# Side-chain replacements in a minibinder against YerC

An arginine, with a lysine and another arginine close by, lent positive charge to the largely helical binding site on YerC, an uncharacterized protein from Bacillus subtilis. Variants of a 92-residue minibinder were each compared with the best design so far, termed the reference. All structures and all shifts in binding came from computation, not from experiment.

Target sequence: MQIDKLRGKELDQLFNSILSLKDLEECYRFFDDLCTINEIQSLAQRLEVARMLREGNTYHKIETETGASTATISRVKRCLNYGNDAYEMALDRVKETETESSSK

Starting binder: SNLTPEQEKKLALINKIIAIYKKLGKKYLPGKGKEIQEDADVMEEMLREYMLNGDSKSQIISMAIDIVEEFAIEYNEPQLAEDFTKEARKLQ

A model of the two together, with the target as the first chain:
Amino acid sequence: MQIDKLRGKELDQLFNSILSLKDLEECYRFFDDLCTINEIQSLAQRLEVARMLREGNTYHKIETETGASTATISRVKRCLNYGNDAYEMALDRVKETETESSSK
Amino acid sequence: SNLTPEQEKKLALINKIIAIYKKLGKKYLPGKGKEIQEDADVMEEMLREYMLNGDSKSQIISMAIDIVEEFAIEYNEPQLAEDFTKEARKLQ
Repeated sequence: MQIDKLRGKELDQLFNSILSLKDLEECYRFFDDLCTINEIQSLAQRLEVARMLREGNTYHKIETETGASTATISRVKRCLNYGNDAYEMALDRVKETETESSSK
Repeated sequence: SNLTPEQEKKLALINKIIAIYKKLGKKYLPGKGKEIQEDADVMEEMLREYMLNGDSKSQIISMAIDIVEEFAIEYNEPQLAEDFTKEARKLQ
């Protein structure tokens, strides 16, 4: 993984802080303090691009619905094809949680 | 393939774009042959879909420039993107 060259105390602290968040409201508070609005929107956009690519949507539809650039889509596409399977893992876990909540 | 004559011209353009990227990738990314091929595969797949959706020659070239700029950021190789843009613009 490319991130391996950045492994260290500071990055571990960031990820452990994220892992400690108890619910969605704490996520909103943490990321609002940590990030600019544009950074939050960029992260959310990349995840939605990944979700839409996995569903077989066209690049034009993804651009229209998410506002993502061709450059952003290429980065996400490369990760889906040759990355660490993290988009798939996270999206599958979130989908399972949503399905269980809806069935109650 | 059941491509129209116009789509066949755009496919030839895409093949030239991919060839330029691979040539410049060998120059600026020595020892990264696998990564260069993976980049080329992603770019070719994207540009072919844009072609099939009716995008113009000019739009395909512009999209290729945007994609290679993103790849160059990933490698911290701004000269790769600069040279690619110069060569891609000659394909107008």

Binder helix 2 ran from target Arg78 and Tyr82 to target Tyr59 and His60, while helix 3 lay against target Thr70, Ala71, Ser74 and Arg75. Below, residues belong to the binder unless marked as the target's.

## Glu38Gln and Phe71Ala

Glu38Gln with Phe71Ala left predicted affinity about the same. In helix 2, the neutral Gln38 exchanged a salt bridge with target Arg78 for a hydrogen bond and packing, and stayed against target Tyr82. In helix 3, Phe71 had only grazed target Arg78, so alanine probably had little to lose. Glu70 parted from target Arg75. The starting binder remained the reference.

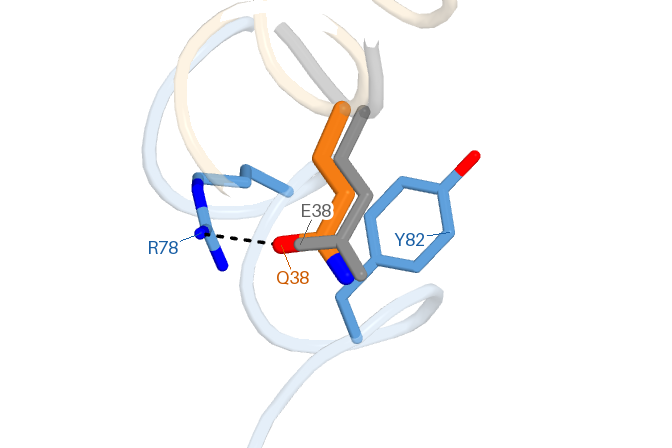
Glu38Gln is shown with the old side chain in gray, the new one in orange, and target Arg78 and Tyr82 in blue. Throughout, dashed lines are the polar contacts of just the one model drawn; only those that persist from model to model count as bonds in the text.

## Glu38Gln and Asp66Ala

The design combining Glu38Gln and Asp66Ala underperformed in silico and was dropped. Gln38 retained target Tyr82 but not the salt bridge to target Arg78, and hydrogen bonds from Asp41 to target Tyr82 and from Asp55 to target His60 disappeared. Position 66, in helix 3, hardly reached target Ala71 in either form, so any effect of removing its charge was probably indirect.

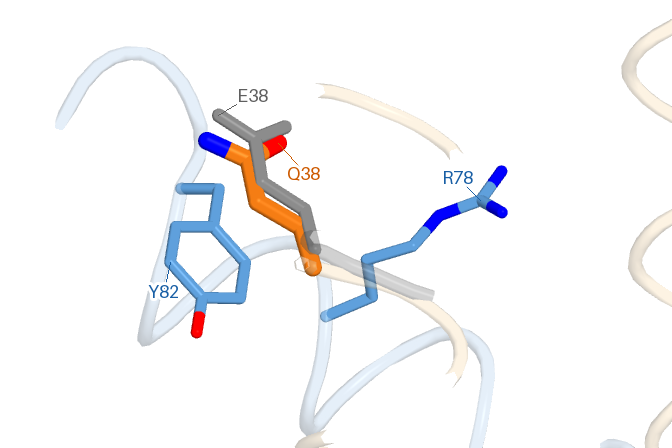
Glu38Gln is shown beside target Arg78 and Tyr82.

## Asp41Tyr and Ile67Tyr

With Asp41Tyr and Ile67Tyr, computed binding went down sharply. Asp41, in helix 2, had hydrogen-bonded to target Tyr82, whereas Tyr41 merely brushed it and target Asn81. In helix 3, Tyr67 kept the isoleucine's contacts with target Thr70 and Ala71's neighbor Ser74, and added target Ala71 itself. Glu45 lost its salt bridge to target Lys77 and Tyr50 its hydrogen bond to target Thr70, suggesting that the added bulk shifted the helices. Neither replacement was kept.

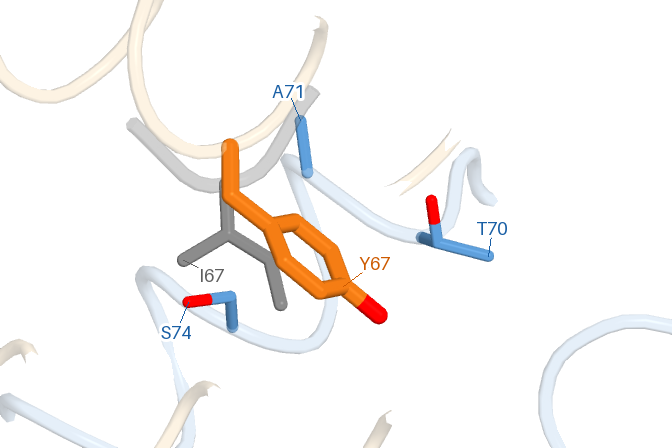
Ile67Tyr is shown with target Thr70, Ala71 and Ser74.

## Glu38Gln and Phe71Leu

Predicted affinity rose when Glu38Gln was paired with Phe71Leu. Leu71 settled against target Arg78, which phenylalanine had scarcely reached. That arginine traded its salt bridges with positions 38 and 39 for one with Glu74, while Gln38 stayed on target Tyr82. The design differed from the earlier Ala71 variant only at position 71, so leucine was favored over alanine, plausibly because it fitted the aliphatic stem of the arginine. Both replacements entered the reference.

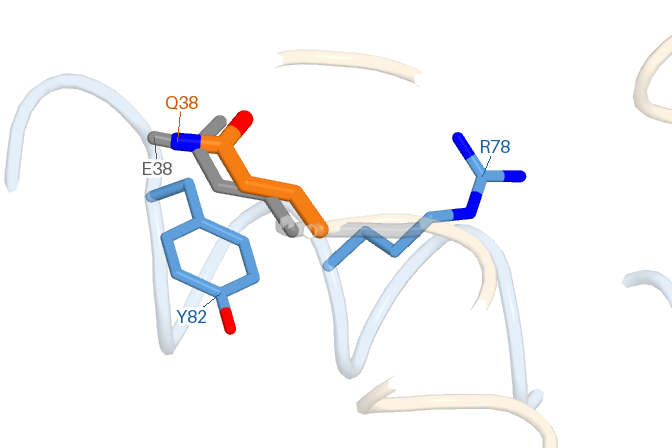
Glu38Gln is drawn with target Arg78 and Tyr82.

## Met46Ile and Asn53Val

The design carrying Met46Ile and Asn53Val, both in helix 2, outperformed the reference in silico and replaced it. Ile46 held the methionine's contacts with target Tyr59 and Ser74 but gave up target Ile73, and Val53 lost the asparagine's faint contact with target Thr58. These losses did not explain the gain. The helix may have seated better, since Glu45 now leaned on target Tyr59 and Glu49 hydrogen-bonded to the backbone of target His60.

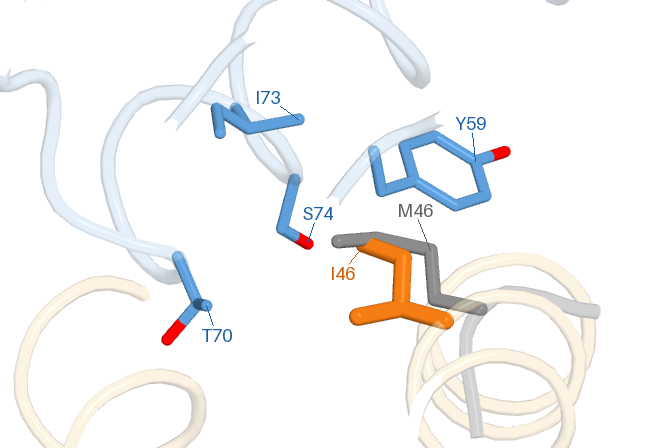
Met46Ile is shown among target Tyr59, Thr70, Ile73 and Ser74.

## Gln38Trp and Glu45Phe

Gln38Trp and Glu45Phe gave a design expected to be a far weaker binder. In the reference, Gln38 had rested on target Tyr82, and Glu45, also in helix 2, had packed against and hydrogen-bonded to target Tyr59. The variant could not be placed reliably on the target, so its contacts were unknown. Aromatic bulk or the loss of a hydrogen-bond acceptor could have been responsible. The reference stood.

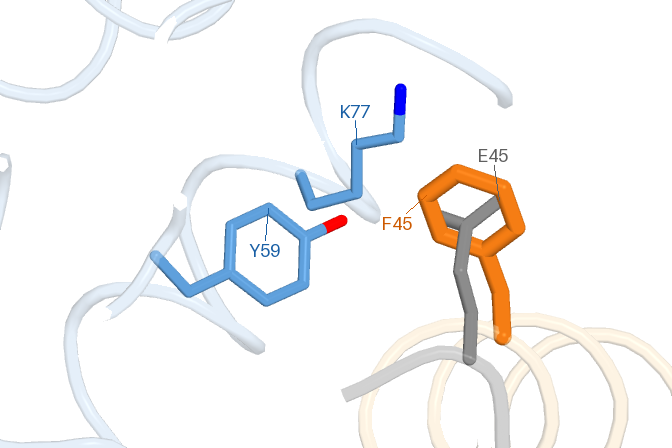
Glu45Phe is shown with target Tyr59 and Lys77.

## Asp55Tyr and Met63Ser

Computed binding went up with Asp55Tyr and Met63Ser. Asp55, in the loop after helix 2, had no lasting partner in the reference. Tyr55 lay against target His60 and hydrogen-bonded to it and to target Glu63, presumably helped by a longer reach and a ring tipped with a hydroxyl. In helix 3, Ser63 touched target Thr70 as methionine had. Tyr50 switched its hydrogen bonding from target Tyr59 and Glu63 to target Thr70, and Val53 met target His60. Both replacements were carried forward, their separate contributions unresolved.

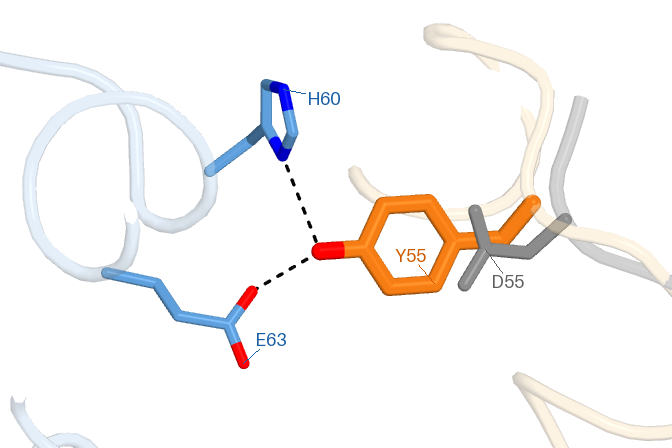
Asp55Tyr is shown beside target His60 and Glu63.

## Tyr50Phe and Ile67Gln

Tyr50Phe with Ile67Gln performed on a par with the reference in silico. Phe50, in helix 2, kept its ring against target Tyr59 and His60 but, lacking a hydroxyl, lost its hold on target Thr70. Gln67 preserved the packing on target Thr70 and Ser74 and added a hydrogen bond to the serine. The polar gain may have offset the loss, and the pair was not adopted.

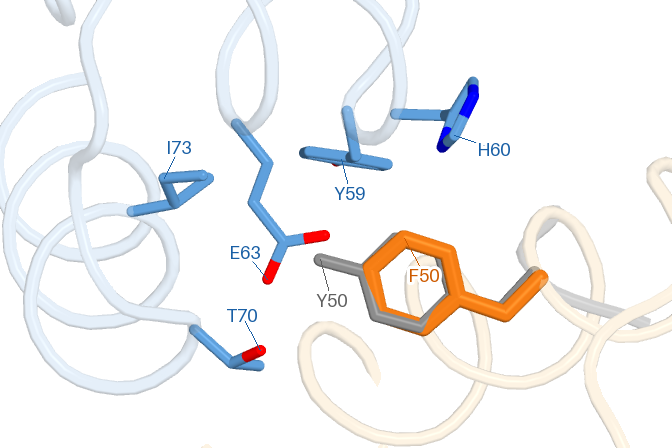
Tyr50Phe is shown with target Tyr59, His60, Glu63, Thr70 and Ile73.

## Val42Ile and Glu74Asp

Predicted affinity held steady with Val42Ile and Glu74Asp. Like valine, Ile42 in helix 2 lay against target Lys77 and Arg78, and it also reached target Tyr82. The shorter Asp74, in helix 3, maintained the salt bridges to target Arg75 and Arg78. Both conservative replacements apparently preserved the chemistry that mattered, and the reference was unchanged.

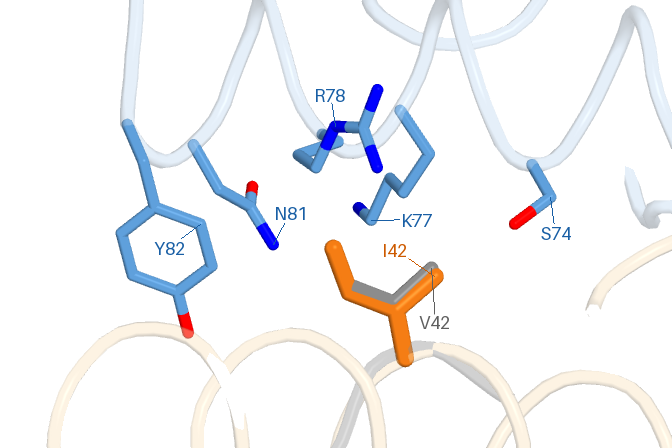
Val42Ile is shown among target Ser74, Lys77, Arg78, Asn81 and Tyr82.

## Pro30Ile and Lys57Glu

Pro30Ile and Lys57Glu made no appreciable difference to computed binding. Neither position 30, in a loop, nor position 57, in helix 3, engaged the target before or after, which probably explained why even a charge reversal was tolerated. Elsewhere, Glu70 gained a salt bridge to target Arg78 and Tyr50 slipped off target His60. Neither replacement was retained.

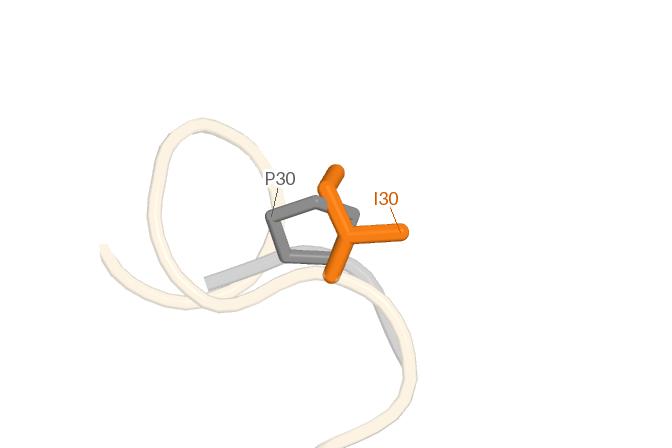
Pro30Ile is shown with no target residue near enough to be drawn.

## Val42Glu and Val53His

Val42Glu together with Val53His made predicted affinity fall steeply. Glu42 kept the valine's contacts with target Lys77 and Arg78 and added hydrogen bonds to target Asn81 and Tyr82. His53 touched target Thr58 as well as target His60, which Tyr50 no longer contacted. The new bonds may not have repaid the cost of partly burying a carboxylate, or histidine may have crowded its neighbors. The design was set aside.

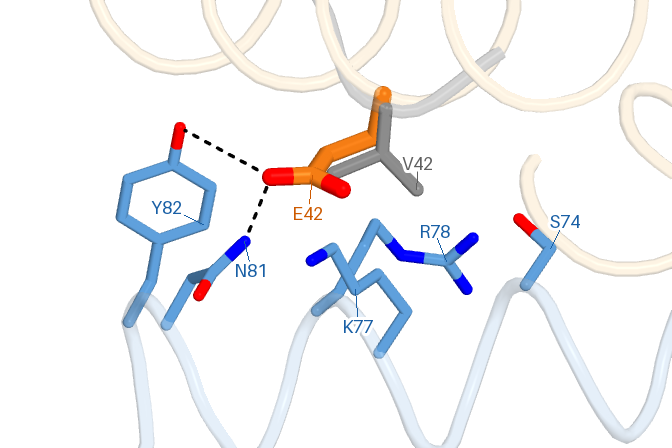
Val42Glu is shown among target Ser74, Lys77, Arg78, Asn81 and Tyr82.

## Asn15Asp and Val53Glu

The design with Asn15Asp and Val53Glu was expected to bind about as well as the reference, which stayed in place. Position 15, in helix 1, had no steady target contact in either form. Glu53 rested on target His60 as valine had, suggesting that this position could accommodate a flexible, charged side chain. Tyr50 again left target His60, so that loss alone seemed to matter little.

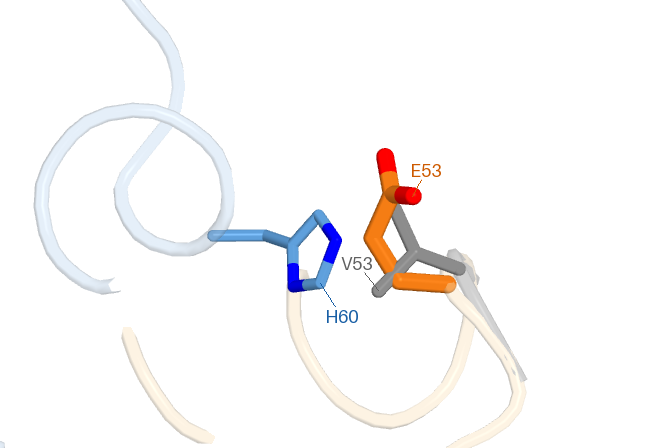
Val53Glu is shown next to target His60.

## Val53His and Ile67Leu

Val53His combined with Ile67Leu underperformed by a wide margin in silico and was not kept. His53 added a hydrogen bond to its contact with target His60, but Tyr50 and Tyr55 both stopped packing there. Leu67 retained target Thr70 and lost target Ser74. Both designs containing His53 had fared poorly, which cast suspicion on it, although it was never tested alone and the altered branching at position 67 could also have contributed.

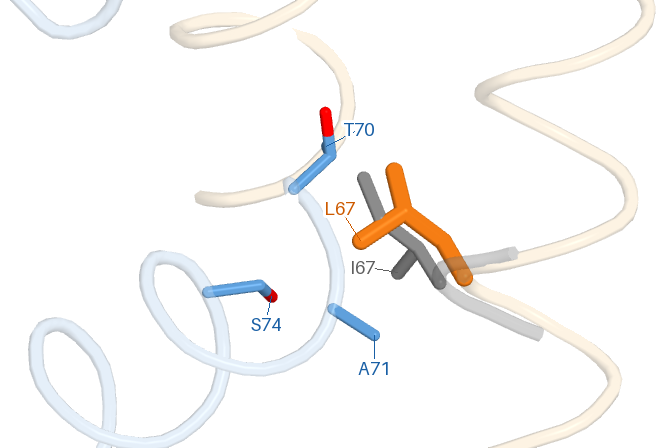
Ile67Leu is shown with target Thr70, Ala71 and Ser74.

## Ile46Pro and Glu74Trp

With Ile46Pro and Glu74Trp, computed binding went far down. Pro46 stayed on target Tyr59 but exchanged target Ser74 for Thr70, and, having no backbone amide hydrogen, it probably distorted helix 2. Trp74 forfeited the salt bridges to target Arg75 and Arg78, instead meeting target Gln2 through packing and a backbone hydrogen bond. Val42 also lost target Arg78. Either replacement could have been costly, and both were discarded.

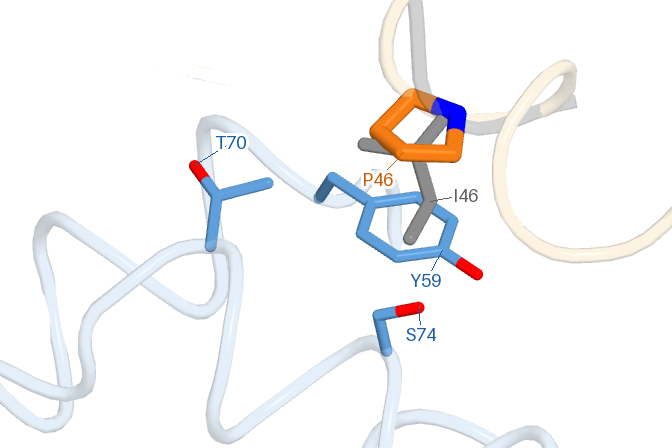
Ile46Pro is shown with target Tyr59, Thr70 and Ser74.

## Leu71Val and Glu74Asp

Leu71Val and Glu74Asp left computed binding essentially level. The smaller Val71 only skimmed target Arg78, where leucine had packed, while Asp74 again preserved the salt bridges to target Arg75 and Arg78. A regained salt bridge from Asp39 to target Arg78 may have compensated for the looser fit. The reference was retained.

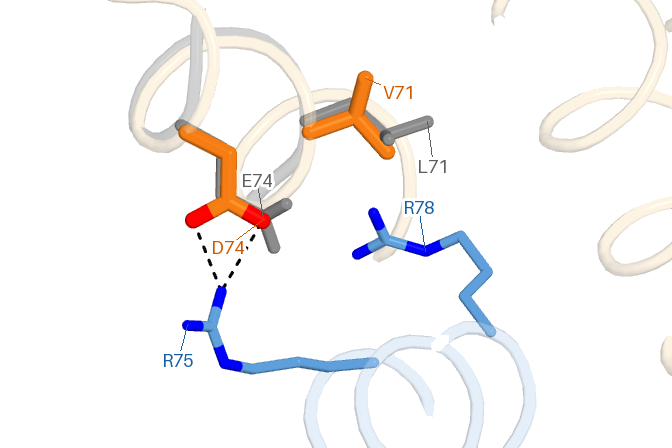
Glu74Asp and Leu71Val are shown with target Arg75 and Arg78.

## Glu38Gln, Met46Ile, Asn53Val, Asp55Tyr, Met63Ser and Phe71Leu together

The best design overall carried these six replacements. It was expected to be a far stronger binder than the starting sequence, and its interface was modelled with confidence.

Final binder: SNLTPEQEKKLALINKIIAIYKKLGKKYLPGKGKEIQQDADVMEEILREYMLVGYSKSQIISSAIDIVEELAIEYNEPQLAEDFTKEARKLQ

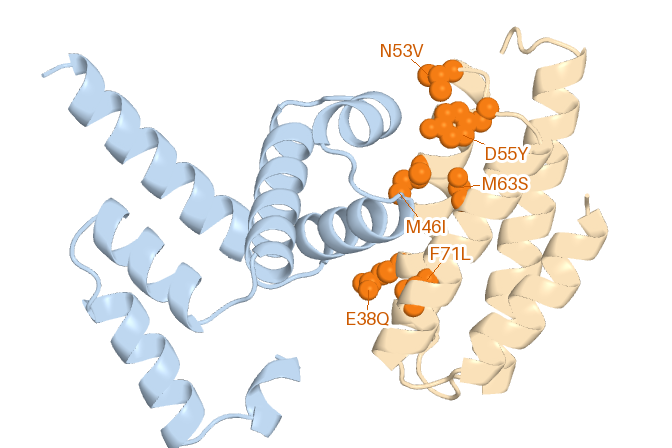
The whole final complex is shown with the target in pale blue, the binder in pale orange and the side chains that differ from the start as orange spheres.

## What the predictions favored against YerC

At the basic end of the site, the predictions favored aliphatic packing bordered by acids. Val42 lay against target Lys77 and Arg78, Leu71 against target Arg78, and Gln38 against target Tyr82. Glu70 paired with target Arg75, and either glutamate or aspartate at position 74 bridged target Arg75 and Arg78.

In the center, the favored design placed isoleucines at positions 46 and 67 against target Ser74, with Ser63 and Ile67 on target Thr70. Around target Tyr59, His60 and Glu63, it used side chains able both to pack and to hydrogen-bond, namely Glu45, Glu49, Tyr50 and Tyr55, alongside a compact Val53.

The predictions most strongly disfavored designs with large aromatics at positions 38 and 45 or 41 and 67, proline at 46 with tryptophan at 74, and histidine at 53 with either glutamate at 42 or leucine at 67. Because these replacements came in pairs, the cautions applied most firmly to the combinations.